# Antibody variants against the protein Q58428

The target, UniProt accession Q58428: SGGKDINYIEVNYEIKKGSLFPPGFVDCNENISYNDEVVLIKDDTFLGIGRALMSGFEMKKAKHGALVNIRNVKS

The starting antibody Fv, with each chain numbered sequentially: VH: QITLKESGPTLVKPTQTLTLTCSFSGFSLTTSGMGVGWIRQPPGKALEWLALIDYDDWKIHTTSLKTRLTISKDTSKNQVVLTMTNMDPVDTATYYCAREYYDWYSGSWYFDYWGQGTTVTVSS VL: ELVLTQPPSVSAAPGQKVTISCSGSSSNIENNYVSWYQQLPGTAPKLLIYDNNKRPSGIPDRFSGSKSGTSATLGITGLQTGDEADYYCGTFDSIRRGYVFGGGTELTVL

Co-folded model of the target and the binder:
Amino acid sequence: SGGKDINYIEVNYEIKKGSLFPPGFVDCNENISYNDEVVLIKDDTFLGIGRALMSGFEMKKAKHGALVNIRNVKS
Amino acid sequence: QITLKESGPTLVKPTQTLTLTCSFSGFSLTTSGMGVGWIRQPPGKALEWLALIDYDDWKIHTTSLKTRLTISKDTSKNQVVLTMTNMDPVDTATYYCAREYYDWYSGSWYFDYWGQGTTVTVSS
Amino acid sequence: ELVLTQPPSVSAAPGQKVTISCSGSSSNIENNYVSWYQQLPGTAPKLLIYDNNKRPSGIPDRFSGSKSGTSATLGITGLQTGDEADYYCGTFDSIRRGYVFGGGTELTVL
Repeated sequence: SGGKDINYIEVNYEIKKGSLFPPGFVDCNENISYNDEVVLIKDDTFLGIGRALMSGFEMKKAKHGALVNIRNVKS
Repeated sequence: QITLKESGPTLVKPTQTLTLTCSFSGFSLTTSGMGVGWIRQPPGKALEWLALIDYDDWKIHTTSLKTRLTISKDTSKNQVVLTMTNMDPVDTATYYCAREYYDWYSGSWYFDYWGQGTTVTVSS
Repeated sequence: ELVLTQPPSVSAAPGQKVTISCSGSSSNIENNYVSWYQQLPGTAPKLLIYDNNKRPSGIPDRFSGSKSGTSATLGITGLQTGDEADYYCGTFDSIRRGYVFGGGTELTVL
């Protein structure tokens, strides 16, 4: 598949394990589904891996609640 | 002193539209992080969150009732209004409004001040 | 089916300790902050614990909260008859895109 099919989530900060909340969210692939494995990026740099807690479409609209369970952070 | 108070009809007939107003003081919906939510409680049963509206006019409704609920605010009057269409006897409950607070940096979210509640009976 | 499961009732004698559990999932308790609310008979709920384990001003330290995985716990020590109430856990649920409450726990002080 093309690069457009990657389950990416763009963030604005250096992540750590835990939850991604809306203020840290920048953008994502809208086609992400609940419980998909996602890659977290910042400035095109891979930061880690998480699991989606809602769809990508809903992430782009959310103002409250955890969006992603961040499971692994690149050291 | 932060206070909230619910007002509206106490008796409605099935199929009618319920309109409830939350009048509050001691805070403003122009303040970042502030919101007002509605929670109901049928007699002898658990709390059920219904909807909220925040300072930024962001709105969210419980999915099961989304098509029946409308929430709006008038920040100059310190009021929030909930409208619920097609009332049914199972909607008989005490309806509360409560101040929602969230800290968008941490993701904190809770209801820290509640109104006294208003009991609405839906009866044919 | 309740999203957050609590025991329907608990009881203990004055001066004793109780815990009240709240079980959920990764979309709610595990990844979102948990609050606890006290509802005394005939009154509106009151915030008791927020952010998993913090107390608002005016709540005595004999009330405590904790969270592990998909489960949260309210602890109450030094029970008083005035603690007889219903207790609800609450948190955001990311799948349901809304706030959810547990089914409530009736505390009786005997």

All structures and binding effects described here were computed, and none was measured in an experiment.

## Around target residues Lys63 to Ala66

The first step, L:Phe92Trp, gave a large predicted gain (L: and H: mark the antibody's light and heavy chains, and target residues have no prefix). The starting antibody could not be placed reliably on the target. With tryptophan at this CDR-L3 position, the side chain lay against His64 and Gly65 and hydrogen-bonded to the His64 backbone. The indole, broader than a phenyl ring and carrying an NH donor, probably fitted this stretch better. This variant became the baseline.

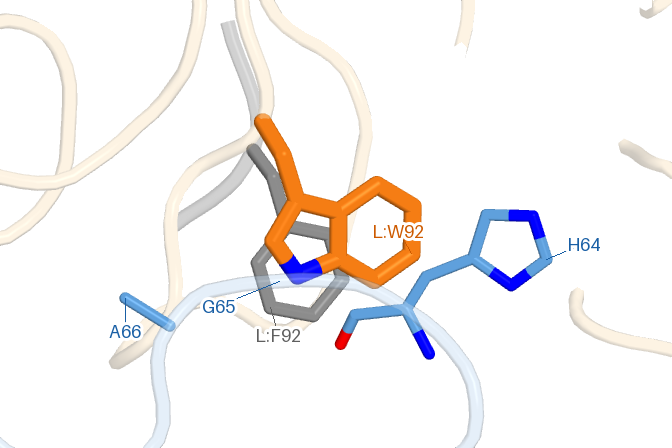
L:Phe92Trp beside target His64, Gly65 and Ala66, with the old side chain in gray, the new one in orange and target residues in blue. The close-ups each come from a single predicted structure, whose polar contacts are dashed; the discussion ignores those that don't recur across predictions.

With H:Tyr102Arg, in CDR-H3, computed binding went down sharply. The tyrosine had rested on Lys63 and His64 and made a hydrogen bond to the Lys63 backbone, whereas the arginine variant had no dependable binding mode. Losing the ring and bringing a positive charge close to a lysine may both have contributed.

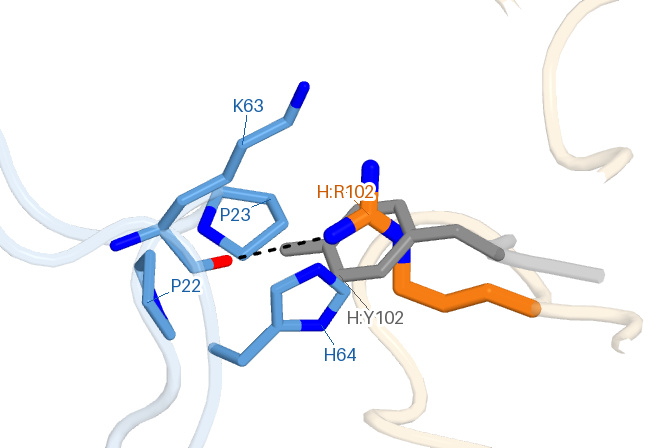
H:Tyr102Arg with target Pro22, Pro23, Lys63 and His64.

L:Trp92Tyr ranked far lower than the baseline. The tryptophan's contacts with His64 and Gly65 gave way to an uncertain placement of the whole antibody. Tyrosine thus resembled phenylalanine, suggesting that a single ring, even with a hydroxyl, could not match the indole's size and shape.

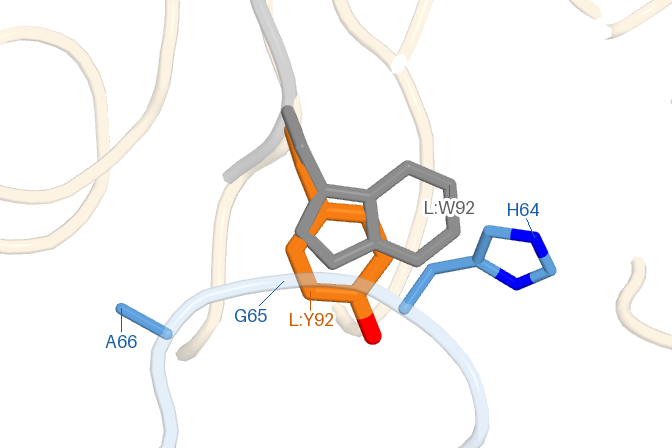
L:Trp92Tyr next to target His64, Gly65 and Ala66.

In CDR-L1, L:Asn32His was computed to be strongly unfavorable. Asparagine had hydrogen-bonded to the Ala66 backbone, and with histidine the complex could no longer be modelled with confidence. Histidine can form hydrogen bonds too, so the likely difficulty was fitting a ring where a compact amide had been.

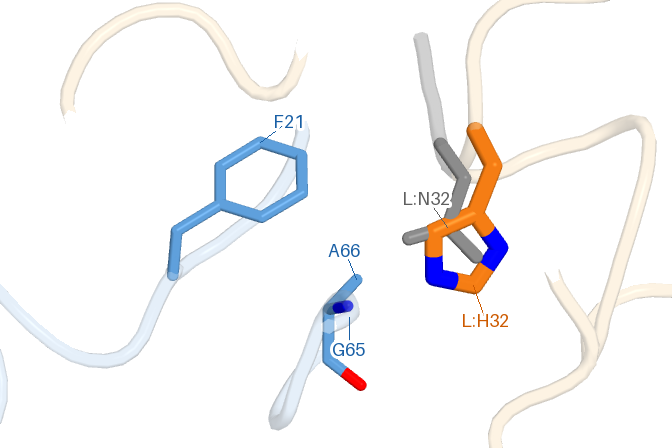
L:Asn32His near target Phe21, Gly65 and Ala66.

The CDR-H2 replacement H:Asp56Glu brought a large predicted loss. Aspartate had formed a salt bridge with Lys63, while the glutamate variant yielded no trustworthy arrangement. Since the charge was the same, the extra methylene presumably put the carboxylate out of position. The baseline still carried only L:Phe92Trp.

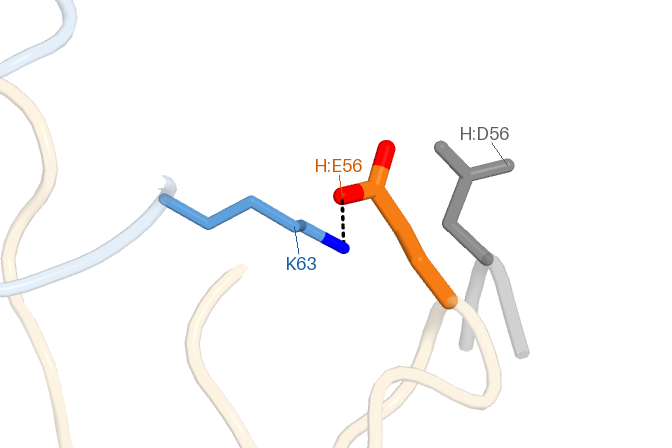
H:Asp56Glu with target Lys63.

## The light-chain loops near target Leu53 and Tyr34

Predicted binding was improved by L:Asn31Leu + L:Ile95Leu, and both were carried forward. In CDR-L1, L:Leu31 gave up the asparagine's side-chain hydrogen bond to Ser19, but kept the one from its backbone and still lay against Leu53 and Asn69. In CDR-L3, L:Leu95 met Tyr34 as isoleucine had. A more hydrophobic neighbor for Leu53 or a better fit against Tyr34 could account for the gain, but the two replacements were not separated.

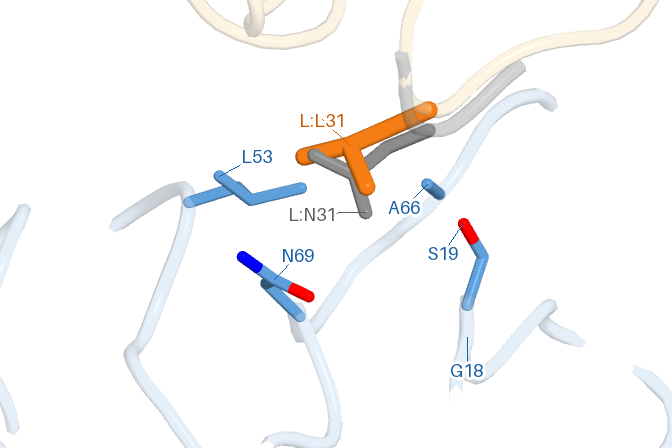
L:Asn31Leu among target Gly18, Ser19, Leu53, Ala66 and Asn69.

The next step, H:Tyr102Gln + L:Leu31Thr, greatly reduced predicted binding. Threonine preserved the leucine's contacts. Glutamine hydrogen-bonded to His64 but lost the tyrosine's packing and its bond to the Lys63 backbone. Nearby, H:Asp54 and H:Asp56 lost their salt bridges to Lys63, and new contacts elsewhere, such as H:Trp104 against His64, evidently did not compensate. The pattern pointed toward the heavy-chain replacement, although this step alone could not establish that.

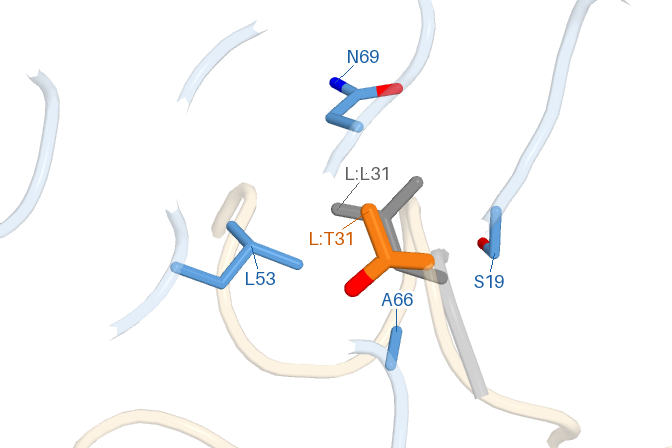
L:Leu31Thr with target Ser19, Leu53, Ala66 and Asn69.

## The heavy-chain tryptophans at target His64

H:Trp109Gln + L:Leu95Phe ranked lower than the baseline. Each new side chain kept its predecessor's partner, with the CDR-H3 glutamine against His64 and the phenylalanine against Tyr34. H:Tyr102 no longer rested on Lys63, while L:Asn32 gained contact with Gly65. These shifts did not clearly explain the loss or assign it to either replacement.

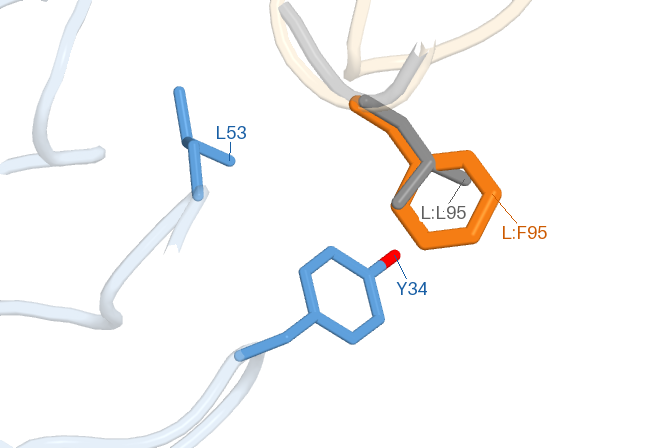
L:Leu95Phe beside target Tyr34 and Leu53.

Computed binding went down steeply with H:Trp58Asp + H:Trp109Asp. In CDR-H2, H:Trp58 had covered both Lys63 and His64, but aspartate reached only Lys63, and H:Asp109 merely grazed His64. That histidine also lost packing from H:Leu52 and H:Glu100, though it gained H:Ile60, and the salt bridge from H:Asp54 to Lys63 disappeared. Extra negative charge near the lysine apparently could not make up for removing both aromatic surfaces.

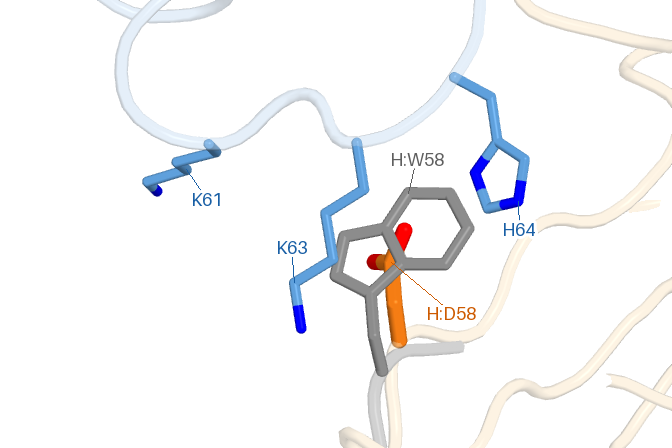
H:Trp58Asp with target Lys61, Lys63 and His64.

H:Trp109Ser, made alone, produced a predicted gain and joined the baseline. Serine hardly reached His64, where tryptophan had been in close contact. L:Asn32 settled against Gly65, but H:Leu52 left His64, and L:Trp92 lost both its Gly65 contact and its hydrogen bond to the His64 backbone. The contacts therefore offered no clear explanation, though relief of crowding was one possibility. The result suggested that H:Trp109 was dispensable and that the value of L:Trp92 did not depend on that hydrogen bond alone.

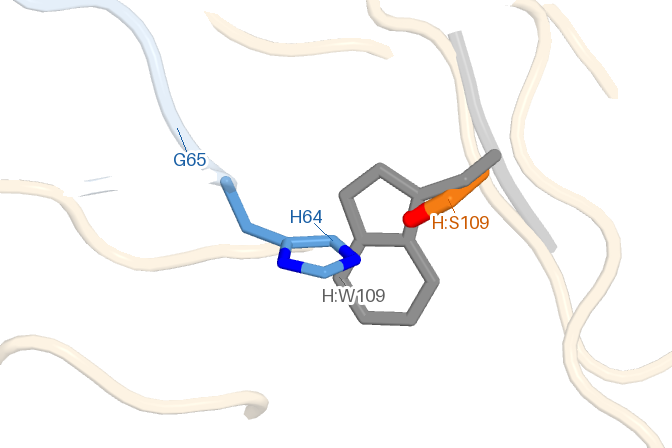
H:Trp109Ser near target His64 and Gly65.

## CDR-L1 and the heavy-chain rim

On this baseline, L:Leu31Thr left predicted binding essentially unchanged, and leucine was retained. Threonine made the same backbone hydrogen bond to Ser19 and the same contacts with Leu53 and Asn69. Other contacts rearranged, with L:Arg97 shifting its packing from Glu58 to Met54. This tolerance strengthened the inference that H:Tyr102Gln had caused the earlier paired loss, although the baseline had changed in between.

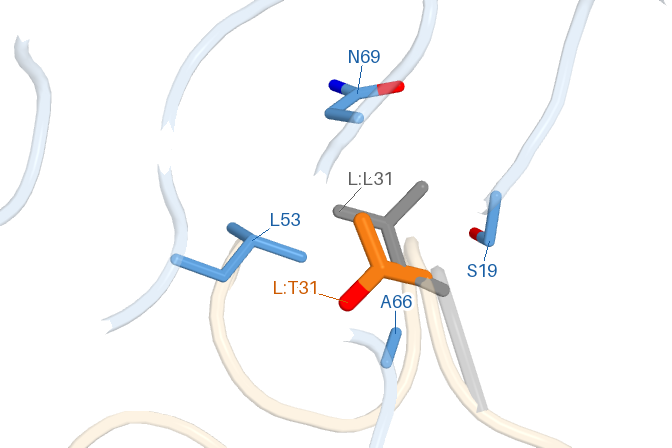
L:Leu31Thr against target Ser19, Leu53, Ala66 and Asn69.

A large predicted loss followed H:Ile60Trp, in CDR-H2. Isoleucine had made no persistent contact with the target, whereas tryptophan reached Lys63 and His64. Its neighbor H:Trp58, however, lost contact with His64 and exchanged its hydrogen bond to the Lys61 backbone for simple packing on that residue. The added ring seemed to displace one that was already well seated.

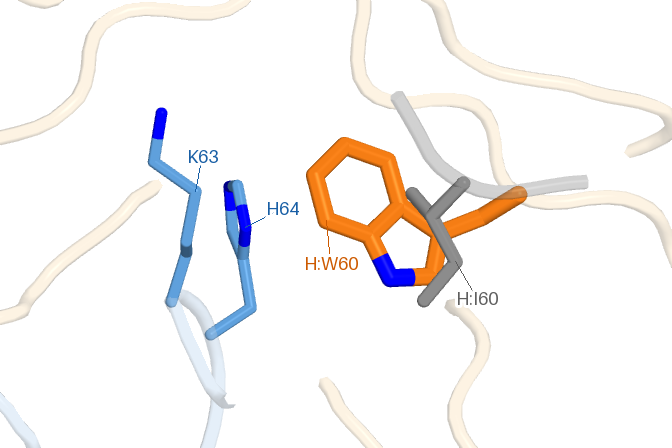
H:Ile60Trp beside target Lys63 and His64.

H:Tyr105Met + L:Leu31Thr was computed to be about neutral and was not kept. In CDR-H3, methionine only brushed Pro23, as tyrosine had, and threonine again reproduced the leucine's contacts. A position so loosely engaged as H:Tyr105 probably had little reason to distinguish these two side chains.

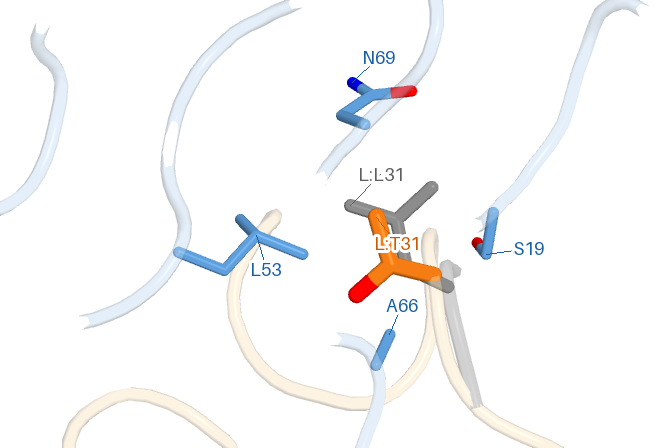
L:Leu31Thr, one of the paired replacements, with target Ser19, Leu53, Ala66 and Asn69.

With L:Asn32Val, predicted binding was greatly reduced. Asparagine had lain against Gly65 and hydrogen-bonded to the Ala66 backbone, while valine made only glancing contact with Phe21 and Ala66. CDR-L3 contacts changed as well: L:Ser94 left Leu53, and L:Arg96 took over the Glu58 salt bridge from L:Arg97. Together with the histidine result, this suggested that the site needed both compact size and a well-placed polar group.

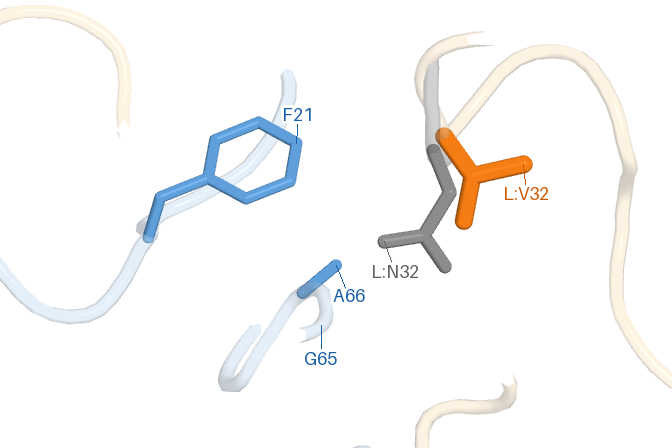
L:Asn32Val near target Phe21, Gly65 and Ala66.

## The whole interface

The best design carried L:Asn31Leu + L:Phe92Trp + L:Ile95Leu + H:Trp109Ser. It ranked far higher than the start in predicted binding, and its interface was modelled with confidence.

Its sequence: VH: QITLKESGPTLVKPTQTLTLTCSFSGFSLTTSGMGVGWIRQPPGKALEWLALIDYDDWKIHTTSLKTRLTISKDTSKNQVVLTMTNMDPVDTATYYCAREYYDWYSGSSYFDYWGQGTTVTVSS VL: ELVLTQPPSVSAAPGQKVTISCSGSSSNIELNYVSWYQQLPGTAPKLLIYDNNKRPSGIPDRFSGSKSGTSATLGITGLQTGDEADYYCGTWDSLRRGYVFGGGTELTVL

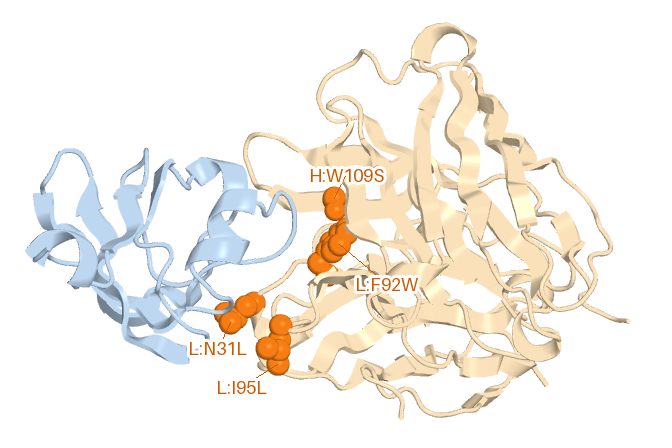
The whole final complex, with the target in pale blue, the antibody in pale orange and the side chains that differ from the start as orange spheres.

The predictions favored a binder that surrounded target Lys63 and His64 with aromatic rings and precisely placed acids. The short carboxylates of H:Asp54 and H:Asp56 paired with Lys63, and H:Glu100 hydrogen-bonded to His64. H:Trp58, H:Tyr102 and L:Trp92 enclosed that histidine, with tryptophan strongly preferred over either single ring at the light-chain position. The target's backbone was also an important partner, forming hydrogen bonds with H:Trp58 at Lys61, H:Tyr102 at Lys63, and the small polar L:Asn32 and L:Ser94 at Ala66.

Around this center, the favored arrangement had leucine or threonine at L:31 against Leu53 and Asn69, L:Leu95 against Tyr34, L:Tyr33 against Phe21, and L:Arg97 paired with Glu58. Serine was preferred to tryptophan at H:109, and H:105 appeared to accept tyrosine or methionine. The predictions argued against lengthening H:Asp56, exchanging the ring of H:Tyr102 for a flexible polar or positive side chain, putting a ring or a branched hydrophobe at L:32, turning H:Trp58 and H:Trp109 together into aspartates, or adding a bulky ring at H:60.